# Tuning a minibinder against the toxin RelE

Target, the bacterial toxin RelE: MRHCRMIKFMKTKPITVVETSVFTRRADKILGEEGRKAVIDFLANNPLAGDEIPETGGVRKVRISARGKGKSGGARVIYYYLDDDMPLFALLIYGKDEQDDMTAEQKKIVSKLAASIKGSHRRRKVK

Starting design, a 68-residue minibinder: EPEYSVKEIKSFNGKYTGIRIEWIDKDGEFVVLLYLRYSDGDELLVPMGDPSTMPEEAVEKFRAFLAQ

The site on RelE includes a loop and strand running from K13 to E19, the start of the helix at S21, a loop from D84 to P87 with F89 nearby, and a helix spanning I109 to R124. The binder meets these with four strands and their connecting loops.

All structures and binding effects here come from computation, not experiment. Each mutant adds a change to the current lead, the best design so far, and is compared with it.

## 1. F12M

The F12M mutant is predicted to bind on par with the starting design. Binder F12, in a loop, lies against target P14, I15 and T16, and its backbone hydrogen-bonds to T16. Methionine gives up I15 but keeps the rest, suggesting that a flexible nonpolar chain can stand in for the ring. The lead keeps F12.

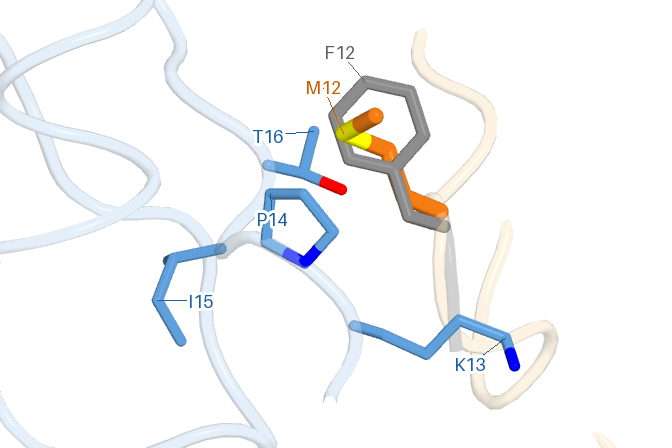
F12M beside target K13, P14, I15 and T16, with the old side chain gray, the new one orange and target residues blue. These views use one predicted model apiece and draw its polar contacts as dashes; the text counts only contacts that most of the models share.

## 2. P47R

Making P47R would probably improve binding. Position 47, in the binder's fourth strand, forms a backbone hydrogen bond to target S116 before and after, and the arginine side chain finds no partner. Nearby packing reshuffles, with binder L44 gaining target R124 and binder M48 gaining target K112, while other contacts lapse. The contacts offer no clear explanation, though proline generally fits strands poorly and its removal may help. This mutant becomes the lead.

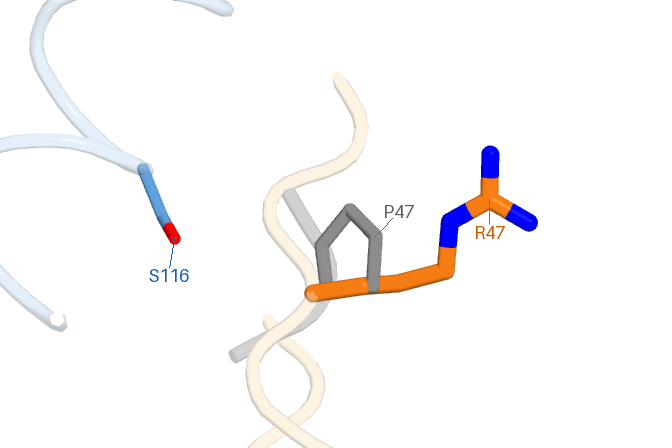
P47R with target S116.

## 3. Y38F

In the predictions, Y38F badly underperforms the current lead. Binder Y38, in the third strand, hydrogen-bonds to the backbone of target D85 and rests against target R124. Phenylalanine retains the R124 contact but lacks the hydroxyl for that bond. Binder N13 also loses its bond to the target D84 backbone, so the hydroxyl seems to help secure this whole target loop. Y38 stays.

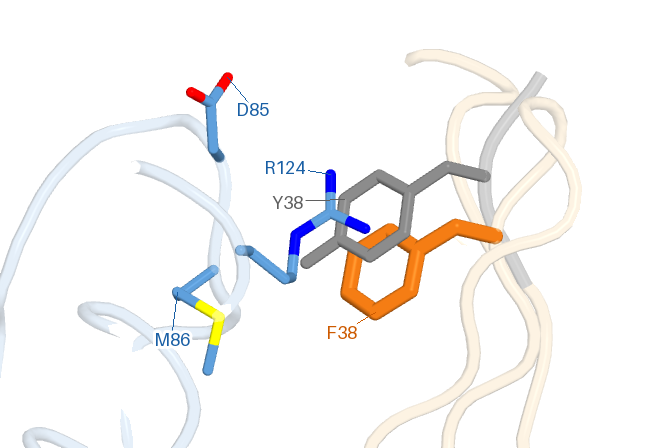
Y38F with target D85, M86 and R124.

## 4. F12P

With F12P, predicted affinity falls sharply. In the current lead, the backbone of binder F12 hydrogen-bonds to target K13 and T16. Proline still touches target I15 and T16, but loses these bonds and the packing against P14. Unlike methionine, it has no backbone NH and constrains the loop, which probably explains why the two replacements fare so differently. The change is dropped.

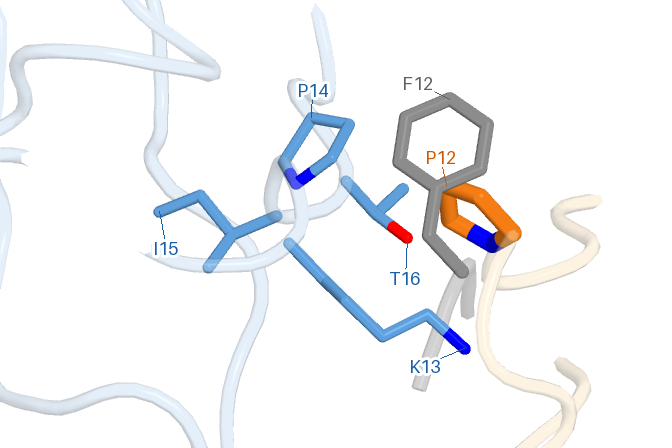
F12P with target K13, P14, I15 and T16.

## 5. Y16K

There is reason to expect that Y16K makes binding much weaker. Binder Y16, in the second strand, lies across target D85, M86 and P87 and hydrogen-bonds to the M86 backbone. Lysine trades all this for a hydrogen bond to target T16. The binder shifts position, and its F12 lets go of target T16. A slender, charged chain appears to be a poor substitute for the broad ring, and Y16 is retained.

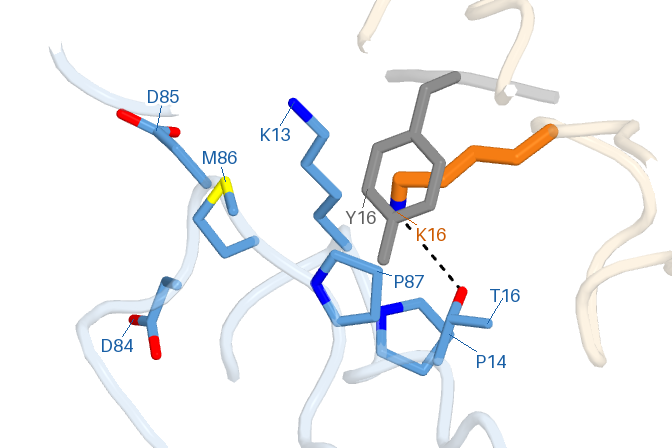
Y16K with target T16 and the D84 to P87 loop.

## 6. Y16R

For the Y16R mutant, computed affinity declines. Like lysine, arginine abandons target D85, M86 and P87 for a hydrogen bond to target T16. Binder D42 gains a salt bridge to target R122, but binder F12 and N13 lose hydrogen bonds. Although target D84 and D85 are acidic, neither basic replacement pairs with them, so tyrosine's shape and hydroxyl seem more useful here than charge. The lead is unchanged.

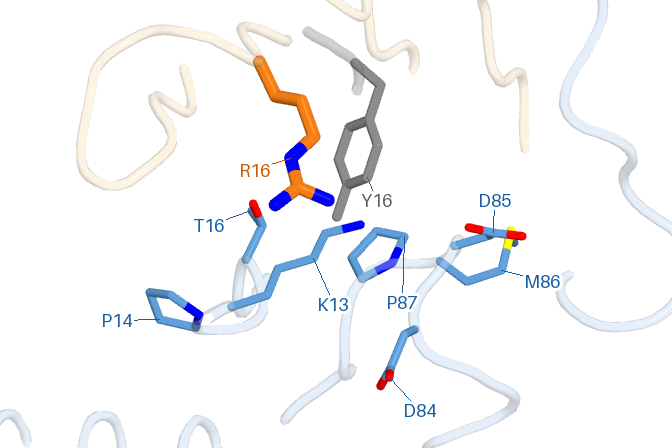
Y16R with target T16 and the D84 to P87 loop.

## 7. M48D

Modelled binding of the M48D mutant is stronger than that of the current lead. Binder M48, in the fourth strand, rests on K112 and L113 of the target helix. Aspartate keeps that packing and adds a salt bridge to K112 and a hydrogen bond to target S116. Binder V32 also reaches target L113, while binder R47 loses its bond to S116. A short acidic side chain evidently suits these polar neighbors. The lead now carries P47R+M48D.

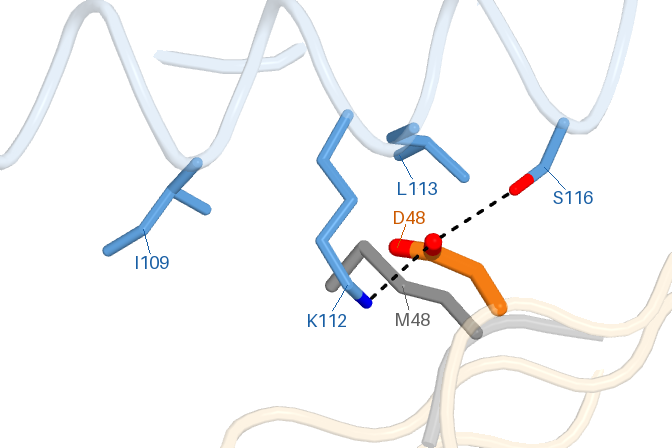
M48D with target I109, K112, L113 and S116.

## 8. S11L

Introducing S11L would probably compromise binding severely. Binder S11, in the loop just before F12, only grazes target T16, yet with leucine there the binder cannot be placed reliably on RelE. So faint a contact does not explain the result; perhaps the loop needs a small or polar residue to hold its shape. Serine stays.

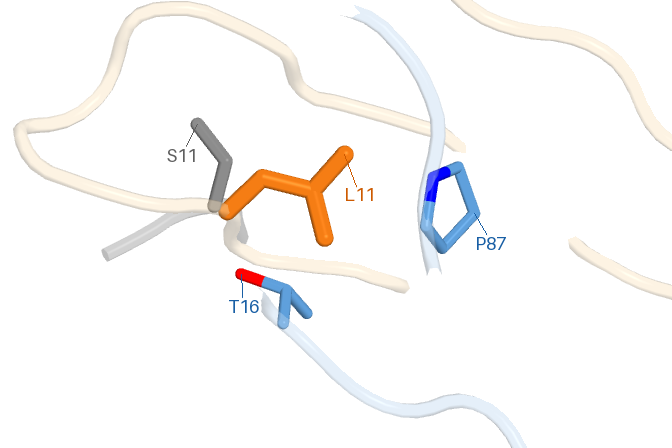
S11L laid onto the earlier design's pose, with target T16 and P87.

## 9. L44F

Set against the current lead, L44F is predicted to perform far worse. Binder L44, in the fourth strand, nestles among target M86, S120 and R124, where the target's loop meets its helix. With phenylalanine, no dependable complex emerges. Both side chains are hydrophobic, so the likely problem is fitting a larger, rigid ring into that space. The change is discarded.

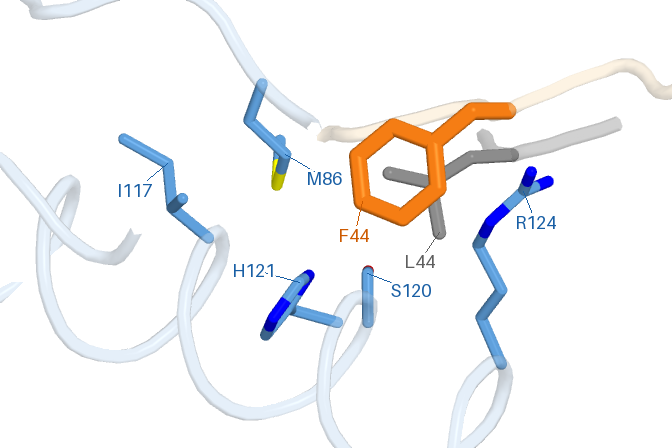
L44F with target M86, I117, S120, H121 and R124.

## 10. G49A

With G49A, modelled affinity drops steeply. Binder G49, in the loop after the fourth strand, just brushes target K112, and alanine makes no lasting contact. The damage appears next door, where binder D48 loses its salt bridge to target K112, its packing on L113 and its hydrogen bond to S116. Glycine may permit a backbone turn that positions the aspartate. G49 is kept.

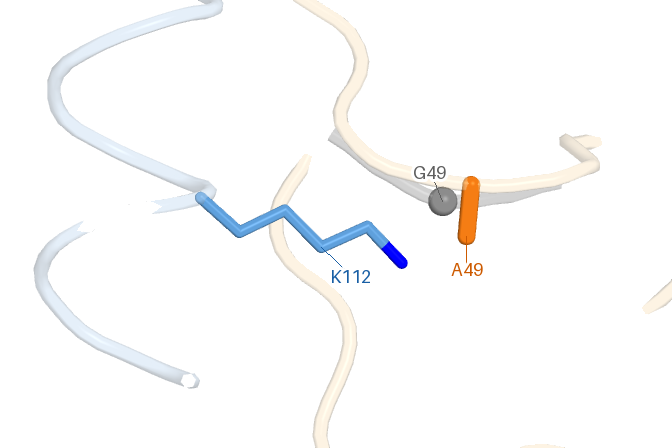
G49A with target K112.

## 11. E22D

E22D can be expected to weaken binding greatly. Binder E22, in the second strand, sits against target T20 and S21 and hydrogen-bonds to both the backbone and side chain of S21. Aspartate still touches S21 but forms neither bond, and binder Y16 loses its bond to target M86. The charge is the same and the side chain one carbon shorter, so reach appears to matter. The lead keeps E22.

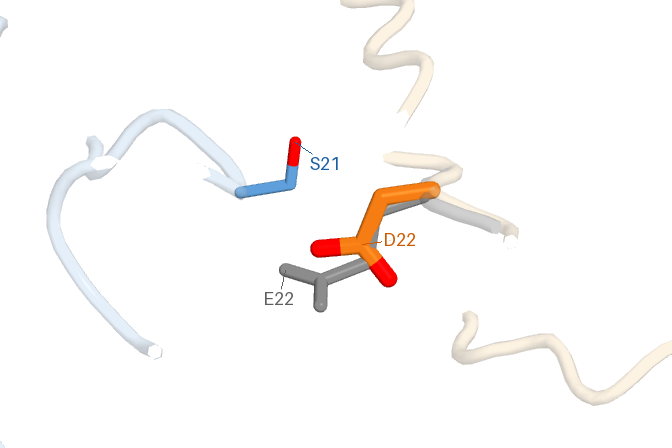
E22D with target S21, the old binder laid onto the new pose.

## 12. I9E

For the I9E mutant, predicted affinity declines drastically. Binder I9, in the first strand, makes a hydrophobic contact with target V18. Glutamate leaves the binder without a credible placement, plausibly because it presses a charge against a nonpolar side chain that cannot compensate for it. Isoleucine remains.

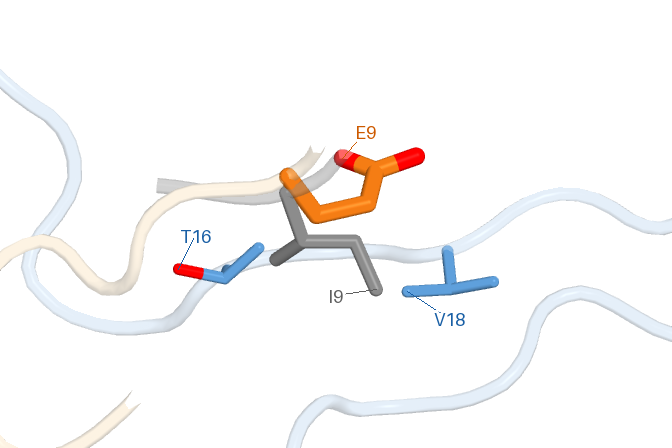
I9E with target T16 and V18.

## 13. Y38N

The Y38N mutant's computed binding is far weaker than the current lead's. Binder Y38 lies against target D85 and R124 while bonding to the D85 backbone, and with asparagine the binding arrangement becomes uncertain. Asparagine can form hydrogen bonds but is much shorter. Together with Y38F, this suggests a need for a polar tip held at the end of a ring. Tyrosine stays.

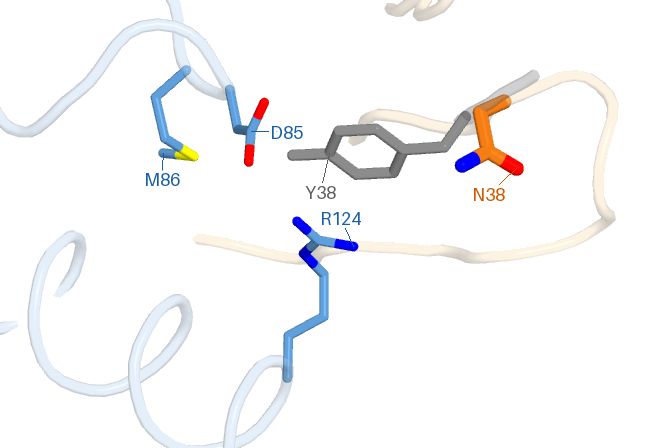
Y38N laid onto the earlier design's pose, with target D85, M86 and R124.

## 14. R20M

If R20M were made, binding would probably improve. Binder R20, in the second strand, touches target V18 and hydrogen-bonds to the target E19 backbone. Methionine keeps V18 and adds target F89, a nonpolar setting that likely suits it better than a charge. Meanwhile, binder K7 takes over the bond to E19 and also packs against V18, so the target's backbone still has a partner. The lead becomes P47R+M48D+R20M.

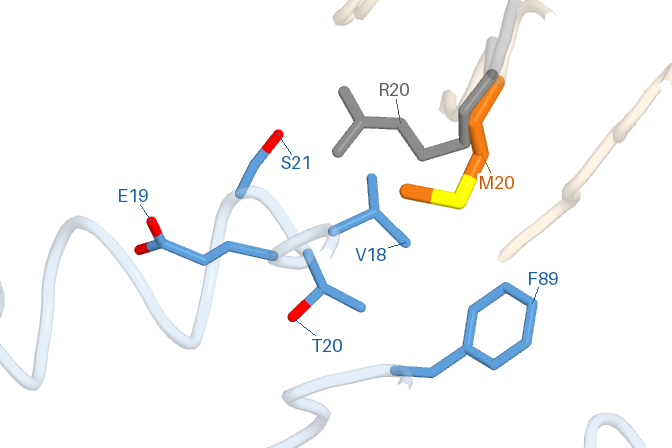
R20M with target V18, E19, T20, S21 and F89.

## 15. L36Y

L36Y underperforms the current lead in the modelling. Binder L36, in the third strand, contacts target M86. Tyrosine touches both M86 and P87, and further packing appears elsewhere, although binder K7 loses target V18. The contacts do not account well for the result; the bulkier, more polar ring may simply fit less comfortably. Leucine is retained.

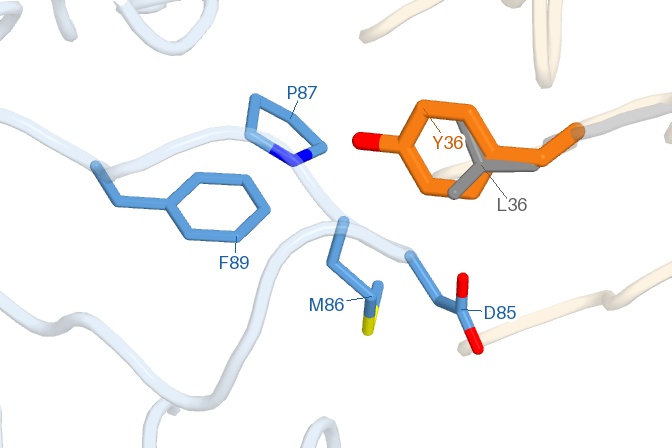
L36Y with target D85, M86, P87 and F89.

## 16. G49Y

With G49Y, expected affinity falls. Tyrosine makes no persistent target contact where glycine skimmed target K112, and binder D48 loses packing against target L113 and S116, though it keeps its salt bridge. Because the much smaller alanine fares worse, bulk alone is an unlikely cause. Losing glycine's backbone freedom fits both mutants better. The lead keeps G49.

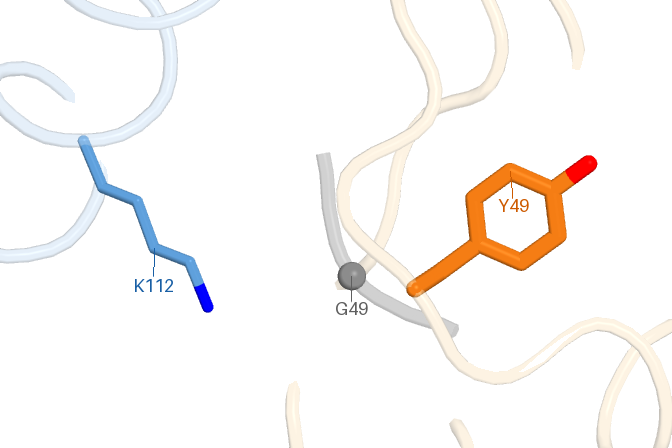
G49Y with target K112.

## 17. K7N

K7N is expected to make binding neither stronger nor weaker. Binder K7, in the first strand, lies against target V18 and E19 and hydrogen-bonds to the backbones of target E19 and T20. Asparagine retains only the bond to E19, which suggests that the other contacts and the positive charge add little. K7 stays.

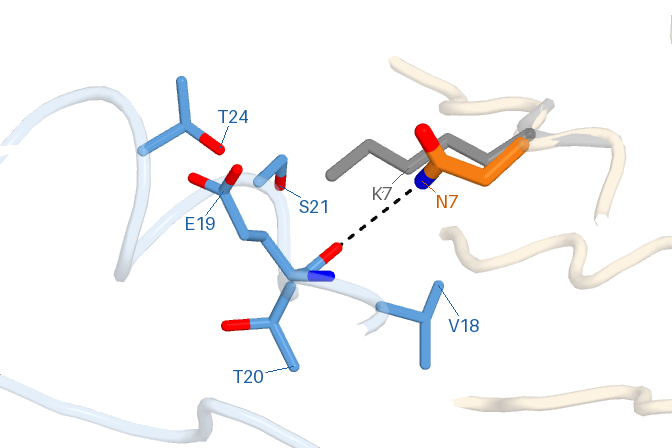
K7N with target V18, E19, T20, S21 and T24.

## The final design

The best design overall carries R20M+P47R+M48D. It is predicted to bind far better than the starting design, and its interface is modelled with confidence.

Final sequence: EPEYSVKEIKSFNGKYTGIMIEWIDKDGEFVVLLYLRYSDGDELLVRDGDPSTMPEEAVEKFRAFLAQ

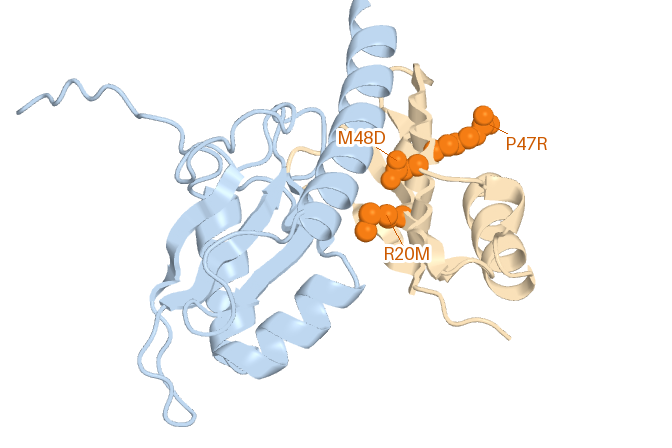
The whole final complex, with the target pale blue, the binder pale orange and the side chains that differ from the start as orange spheres.

## What RelE asks of a binder

Around target V18 and F89, the predictions favor nonpolar side chains: isoleucine at binder position 9 and methionine at 20. The neighboring target backbone needs polar partners, with lysine or asparagine at binder position 7 serving E19, and a full-length glutamate at 22 reaching S21. Against target P14 to T16, binder position 12 accepts phenylalanine or methionine, both of which preserve the backbone bond to T16.

At the target's D84 to P87 loop, the models favor tyrosines at binder positions 16 and 38, combining packing with hydrogen bonds to the backbone, and leucines at 36 and 44 against M86. Along the target helix, they favor aspartate at binder position 48 for K112 and S116, flanked by arginine rather than proline at 47 and glycine at 49. Binder K15 pairs with target D84 and D85, and binder D40 and D42 with target R124, though no mutant tests these directly.

The predictions argue against charge at binder position 9, basic residues at 16, proline at 12, a shorter acid at 22, loss of the hydroxyl or ring at 38, and aromatic rings at 36 or 44. They also favor leaving binder S11 and G49 alone, since loop residues that hardly meet the target may still position the ones that do.